Substitutions in a minibinder against a bacterial nucleotidyltransferase domain-containing protein

The target is a bacterial nucleotidyltransferase domain-containing protein: MQAVAAVTDDQLEAITKAIRCASDPVGVVLFGSQVSGRVDRDSDIDLLIVEQEPFSRHRSRRKRIADIRRRLPKIGIPYDVLLYATEEVDRWRDARNHVIARALREGRVLYGEGA

Starting binder: MFTIWDVAYDDKKGVVNLALKDEDGAIYASAAANVPLTKPEEIEVEVEYYDEDDEPVTKTFTVFNEGSALEVAKQIVAKINQ

The predicted pose of the binder on its target:
């Protein structure tokens, strides 16, 4: 068993299921080192989760991230969760170096619409 | 309070793109416009970000452009955290 923090396909399926149970995503995208193949012991699981409805004081991004994180499988690899509405993704998808655009360009779609 | 999770510069548009991490590990996209990283100078940058109530805000900050997107971003985050 390798001591690297590489996520498996079975783990990605469990992650996707947990996100779909905790939220109503239109898309889930894995990006960062888990996709690039330069995984080391400090590599995180970088997730872009897209929901249709905008966030506001009545629909808190922070609370929804907390709910999602509580449901994610405990596999010993830390998560970075980026949660955005479709209008935010649409705003940034064509930006050259924006984190959302990089995730969409370089990421692996786990569920729904990525790019 | 926010910390910097990622910084990238769009040299065609003069925009510093930021990803900011709050105390709970939530990550927010942000951007600072009008950042010409060509020479050291005092500049006014228009920054779009999310406040602690998850409300979008746009504010103008005065920062010193040291020619590095990361150093500009650090000043912006320091002002956001005030």
């Amino acid at each position: 068993m390798q001591a690297v923090a590489a996520v498996t396909d079975d783990q990605l399926e469990a992650i996707t299921k947990a996100i779909r149970c905790a939220s109503d995503p239109v898309g889930v995208v894995l990006f960062g080192s888990q996709v690039s193949g330069r995984v080391d012991r400090d590599s995180d699981i970088d997730l872009l989760i897209v929901e249709q409805e905008p966030f506001s004081r009545h629909r808190s991004r922070r609370k929804r991230i907390a709910d999602i994180r509580r449901r994610l499988p405990k596999i010993g690899i830390p998560y970075d969760v980026l949660l955005y509405a479709t209008e935010e993704v649409d705003r940034w998808r064509d930006a050259r170096n924006h984190v959302i655009a990089r995730a969409l360009r370089e990421g692996r779609v786990l569920y729904g619409e990525g790019a | 309070m926010f910390t910097i999770w990622d910084v990238a510069y769009d040299d065609k548009k003069g925009v510093v793109n930021l990803a900011l991490k709050d105390e709970d590990g939530a990550i927010y996209a942000s951007a600072a416009a009008n950042v010409p990283l060509t020479k050291p100078e005092e500049i006014e940058v228009e920054v779009e970000y999310y406040d602690e109530d998850d409300e979008p805000v746009t504010k103008t900050f005065t920062v010193f452009n040291e020619g590095s997107a990361l150093e500009v971003a650090k000043q912006i985050v320091a002002k956001i955290n005030q």

All structures are predicted, and every outcome rests on a computed score for the interface, not on measurement.

1. The binder receives D6Y+A29L, in strands 1 and 3. The starting design has no reliable placement on the target, so neither old residue has assignable contacts. The new design ranks better and becomes the reference, the best so far and the base for further substitutions. Binder Y6 hydrogen-bonds to the backbone of target N97 and lies against H98 and V99. Binder L29 makes a backbone hydrogen bond to target Y84 and nestles among Y84, W92, H98 and I100. Both probably help cover a largely nonpolar surface, though their effects cannot be separated.

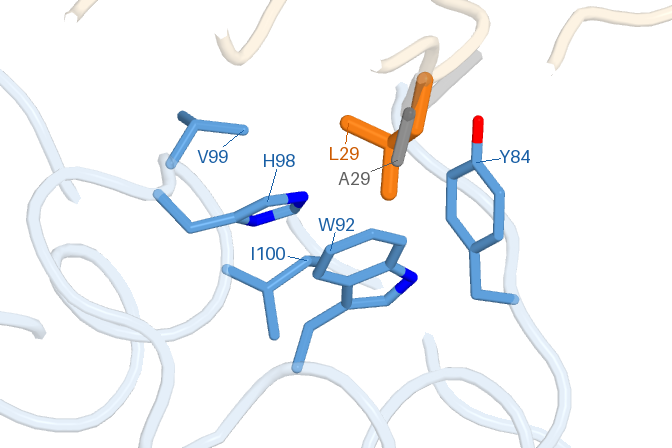
A29L with target Y84, W92, H98, V99 and I100, showing the old side chain in gray, the new one in orange and target residues in blue. Here and below, any dashes link polar atoms that lie close in one sampled model; only those that persist from model to model count as bonds in the text.

2. L29M+D54E changes that leucine and a strand 5 aspartate, which forms a salt bridge with target R61 and hydrogen-bonds to the backbone of R61 and R62. The design ranks worse and can no longer be placed reliably. Flexible methionine may fill the site less well, or glutamate may be too long for the aspartate's bonds.

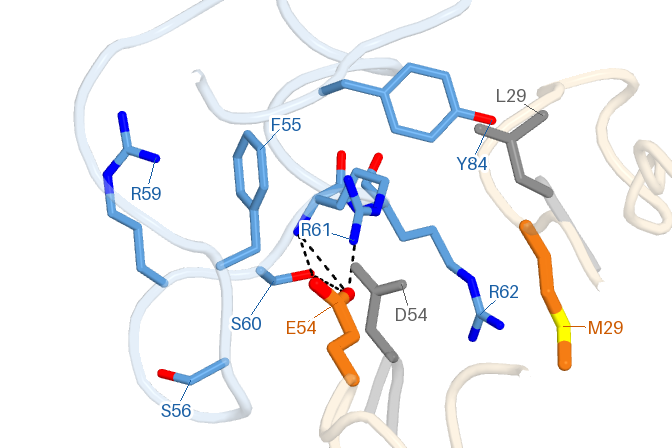
L29M+D54E with target F55, S56, R59, S60, R61, R62 and Y84.

3. Y9E replaces a strand 1 tyrosine whose backbone hydrogen-bonds to target N97. By the score it is inferior, and the binder's position becomes uncertain. Glutamate could offer the same backbone bond, so the contacts do not explain this.

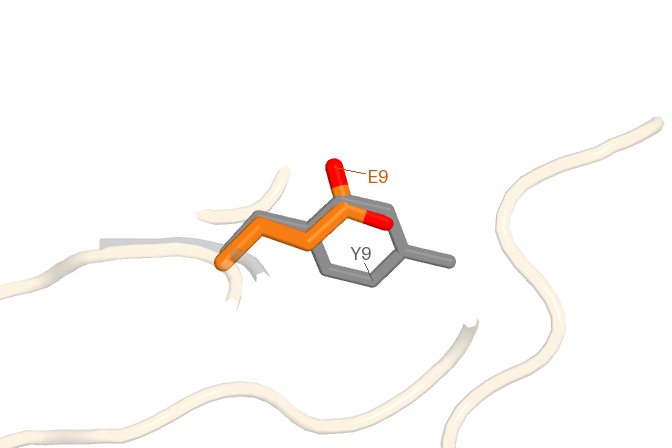
Y9E, with no target residue near enough to draw.

4. K21R+I27V alters strands 2 and 3. Binder K21 forms a salt bridge with target D80. Binder I27 rests on target D80, V81 and L82, and its backbone bonds to V81 and Y84. The design ranks far worse, with no dependable arrangement of the complex. Both substitutions are conservative, which suggests that at least one site is sensitive to side-chain shape.

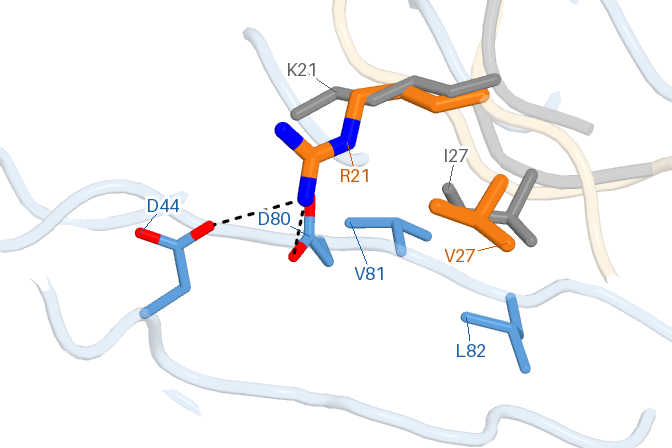
K21R+I27V with target D44, D80, V81 and L82.

5. In A8G+D24E, the strand 1 alanine lies against target N97, and the loop aspartate bonds through its backbone to target R69. The pair is superior by the score and becomes the reference. Binder E24 keeps the backbone bond, while G8 only grazes target N97, against which binder Y6 now packs. Removing the methyl group may let strand 1 settle, but neither substitution is tested alone.

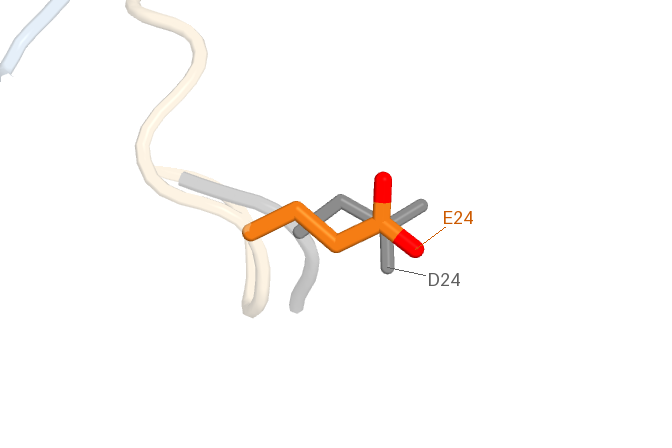
D24E, with no target residue within drawing range.

6. N17K replaces a strand 2 asparagine that hydrogen-bonds to the backbone of target R96 and N97 and touches H98. This ranks far worse, and the prediction finds no trustworthy placement. Lysine probably forfeits those bonds while bringing positive charge close to target R96.

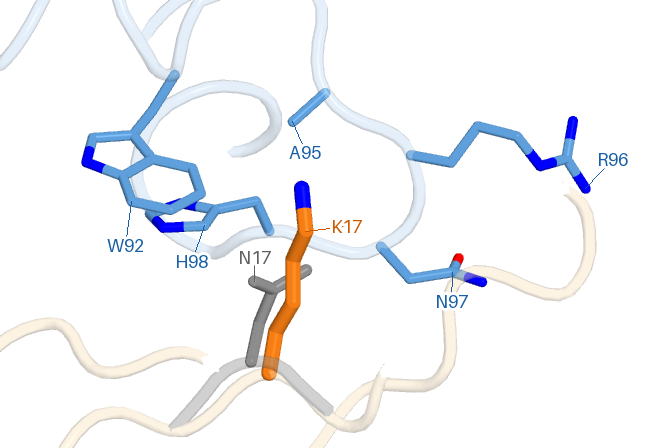
N17K, overlaid on the reference's pose, with target W92, A95, R96, N97 and H98.

7. E48Y+D54L replaces two acidic residues. Binder E48, in strand 4, forms a salt bridge with target R91, and in this reference binder D54 hydrogen-bonds to target S60 and the backbone of R62. The result is far inferior by the score. Binder Y48 makes no lasting contact, and L54 only leans on target R62. Losing carboxylates beside the target's arginines is the likely cost, with each one's share unknown.

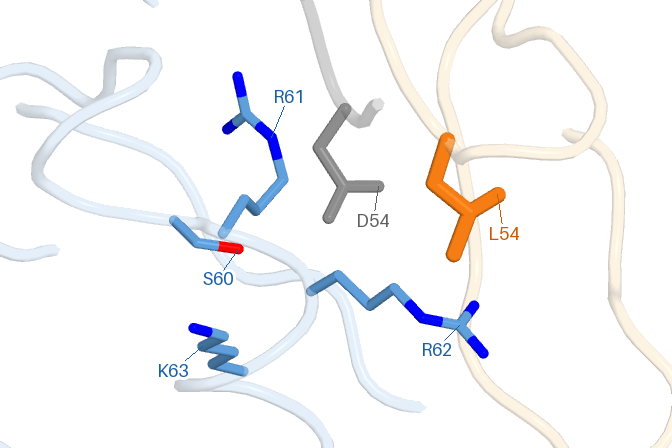
D54L with target S60, R61, R62 and K63.

8. G8L puts leucine where the binder's glycine just brushes target N97. The design ranks far worse and has no well-defined position on the target. Since alanine and glycine both allow a defined complex, there is probably room here for only a small residue.

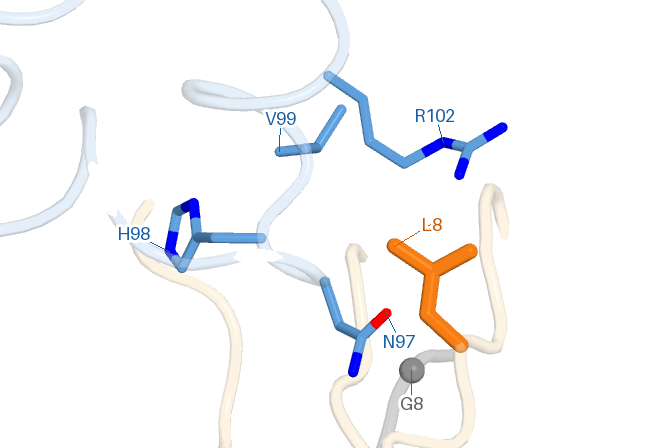
G8L with target N97, H98, V99 and R102.

9. N17Y returns to the asparagine that touches target H98 and bonds to the backbone of R96 and N97. It ranks far better and is carried forward as the reference. Binder Y17 packs against target W92, A95 and H98. Elsewhere, binder Y28 gains packing against target R62, and binder Y6 loses its packing against target N97. The ring's broad contact appears to outweigh the lost hydrogen bonds, a compensation that lysine presumably cannot supply.

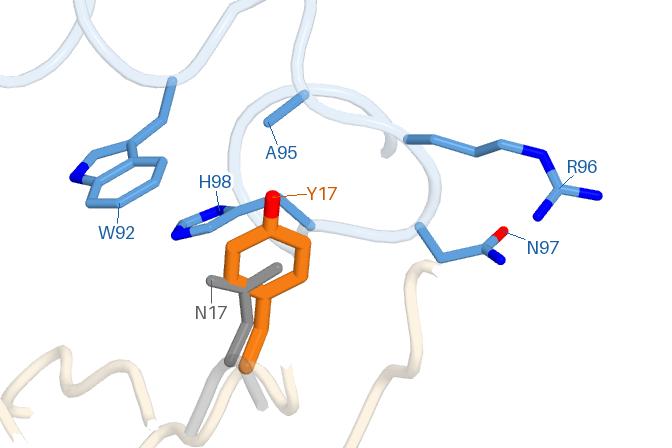
N17Y with target W92, A95, R96, N97 and H98.

10. E23D+Y50D changes a loop glutamate with no persistent target contact and a strand 4 tyrosine that hydrogen-bonds to target E88. Together they rank worse. Binder D50 forms a salt bridge with target R61, while binder D54 loses its own and shifts from target S56 toward S60 and R62. Binder D53 also stops packing against target R57. The new salt bridge may simply displace an existing one.

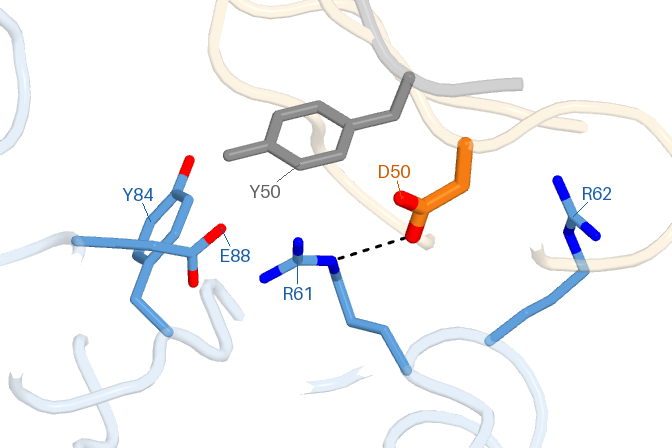
Y50D with target R61, R62, Y84 and E88.

11. Y28H replaces a strand 3 tyrosine that both hydrogen-bonds to target R62 and lies against it. The score puts this design below the reference. Binder H28 keeps the packing but not the bond, probably because it reaches less far. Added contact between binder Y17 and target N97 does not make up the difference.

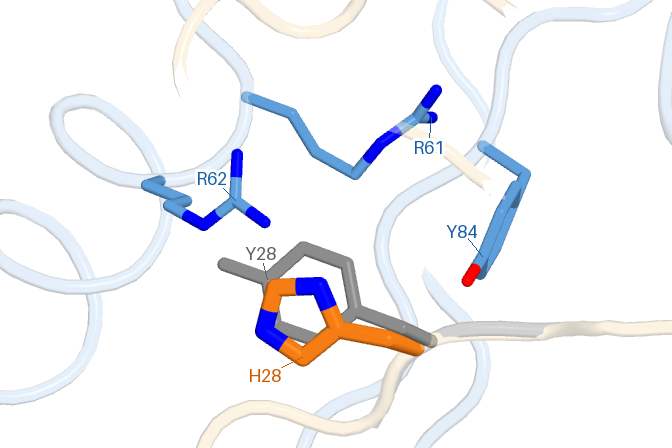
Y28H with target R61, R62 and Y84.

12. D11E+E46T alters a loop aspartate paired with target R96 and a strand 4 glutamate with no regular target partner. The design is inferior by the score. Binder E11 retains the salt bridge, T46 stays unengaged, and Y17 gains contact with target N97. These contacts leave the decline unexplained.

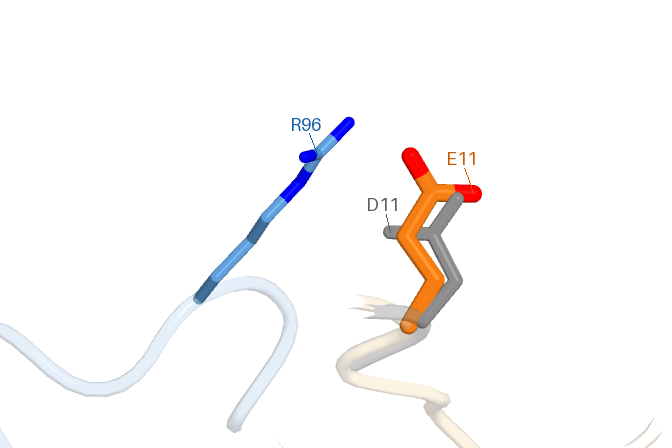
D11E with target R96.

13. Y9F+Y50F removes two hydroxyl groups. Binder Y9 bonds to target N97 through its backbone, and binder Y50 hydrogen-bonds to target E88. This ranks worse. Binder F9 keeps the backbone bond, whereas F50 only skims target R61 and E88. The missing bond to E88 is a plausible cause, though an effect at binder position 9 is not excluded.

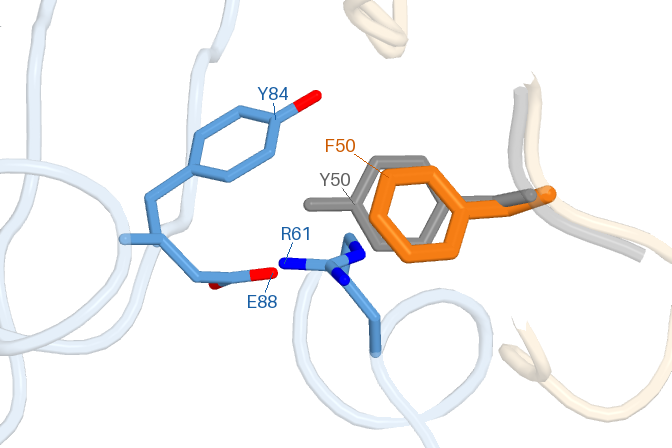
Y50F with target R61, Y84 and E88.

14. E44D shortens a strand 4 side chain that has no consistent contact with the target. The design ranks worse. Binder D44 is equally unengaged, and binder Y17 picks up contact with target N97, so the interface offers no clear reason. Aspartate's lower preference for strands is one possibility.

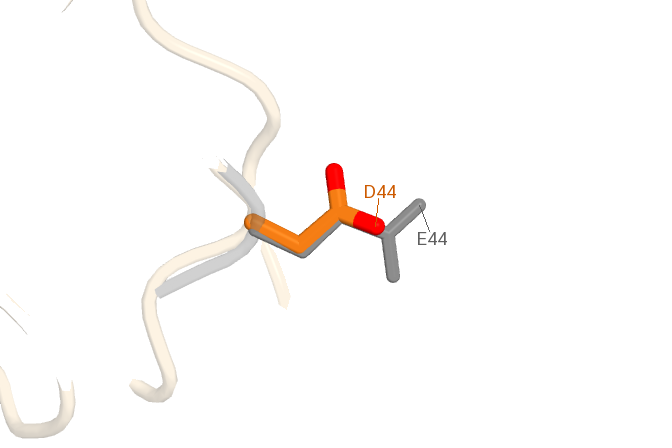
E44D, with no target residue close enough to show.

15. Y50D alone replaces the tyrosine that hydrogen-bonds to target E88. It is inferior to the reference by the score. As in design 10, binder D50 takes over the salt bridge with target R61, binder D54 engages target S60 and R62, and binder D53 loses its packing against target R57. Y50D is therefore unfavorable without E23D, probably because it gives up the tyrosine's bond and competes for an arginine that is already paired.

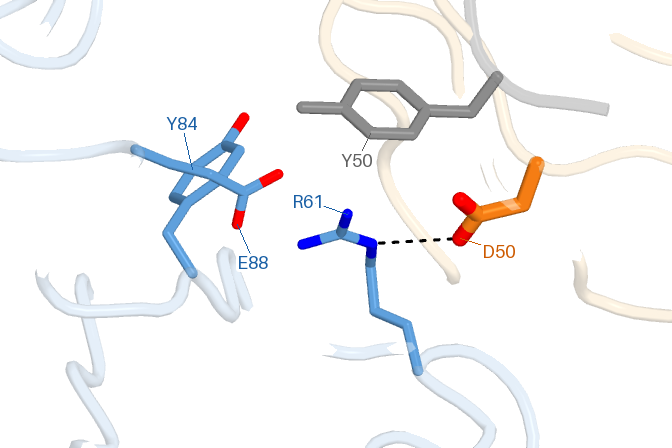
Y50D with target R61, Y84 and E88.

16. Y17F+Y50V changes the binder tyrosine lying on target W92, A95 and H98, and the one bonded to target E88. The combination ranks worse. Binder F17 keeps those neighbors and adds target N97, while binder V50 has no stable contact. Binder Y28 and D53 lose their packing against target R62 and R57, respectively. The other results at position 50 make valine the likelier cause, but it is not isolated.

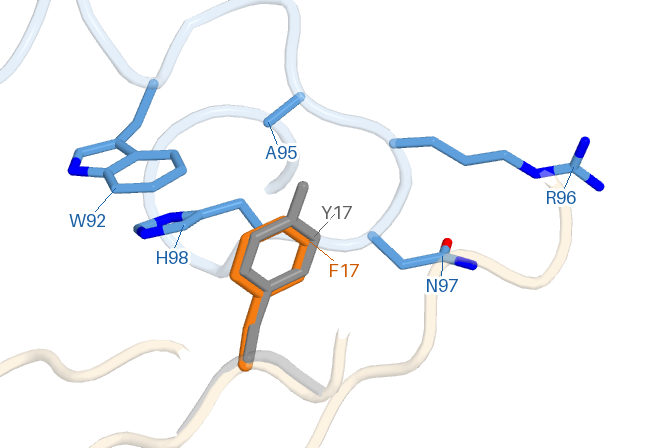
Y17F with target W92, A95, R96, N97 and H98.

The best design overall is design 9, carrying D6Y+A8G+N17Y+D24E+A29L. It ranks far better than the start, and its interface is predicted with confidence.

Final binder: MFTIWYVGYDDKKGVVYLALKDEEGAIYLSAAANVPLTKPEEIEVEVEYYDEDDEPVTKTFTVFNEGSALEVAKQIVAKINQ

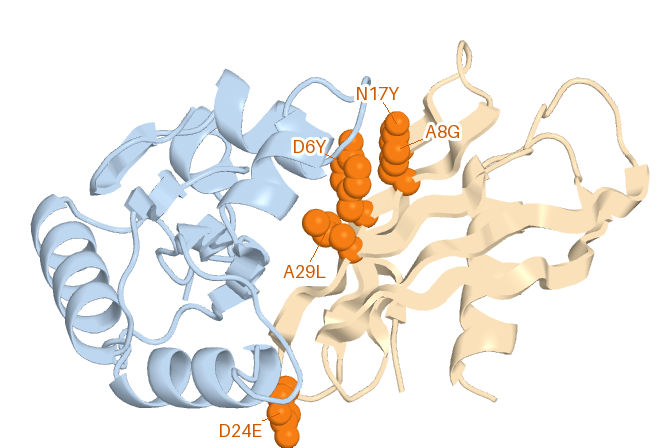
The whole final complex, with the target in pale blue, the binder in pale orange and side chains that differ from the start as orange spheres.

The predictions favor a binder that covers the target's nonpolar surface with aromatic and aliphatic side chains. The clearest case is tyrosine at binder position 17, against target W92, A95 and H98. Binder Y6 and L29, favored as a pair, extend this cover over target Y84, H98, V99 and I100. Binder W5 lies on target F31, L82 and V99 and hydrogen-bonds to D80, although it is never varied. Binder I27 pairs backbone to backbone with target V81 and packs against L82.

Around these contacts, the predictions favor complementary charges: binder D11, E48 and D54 face target R96, R91 and R61, respectively, and binder K21 faces target D80. Each of these is tested only alongside another substitution. Tyrosine is preferred at binder positions 28 and 50, where it reaches hydrogen-bonding partners in target R62 and E88.

On the binder, the predictions argue against bulk at position 8, lysine at 17, an acidic residue at 9 or 50, and removing the charges at 48 and 54 together. Even conservative exchanges call for caution, since K21R+I27V and L29M+D54E each leave the modelled complex without a reliable arrangement.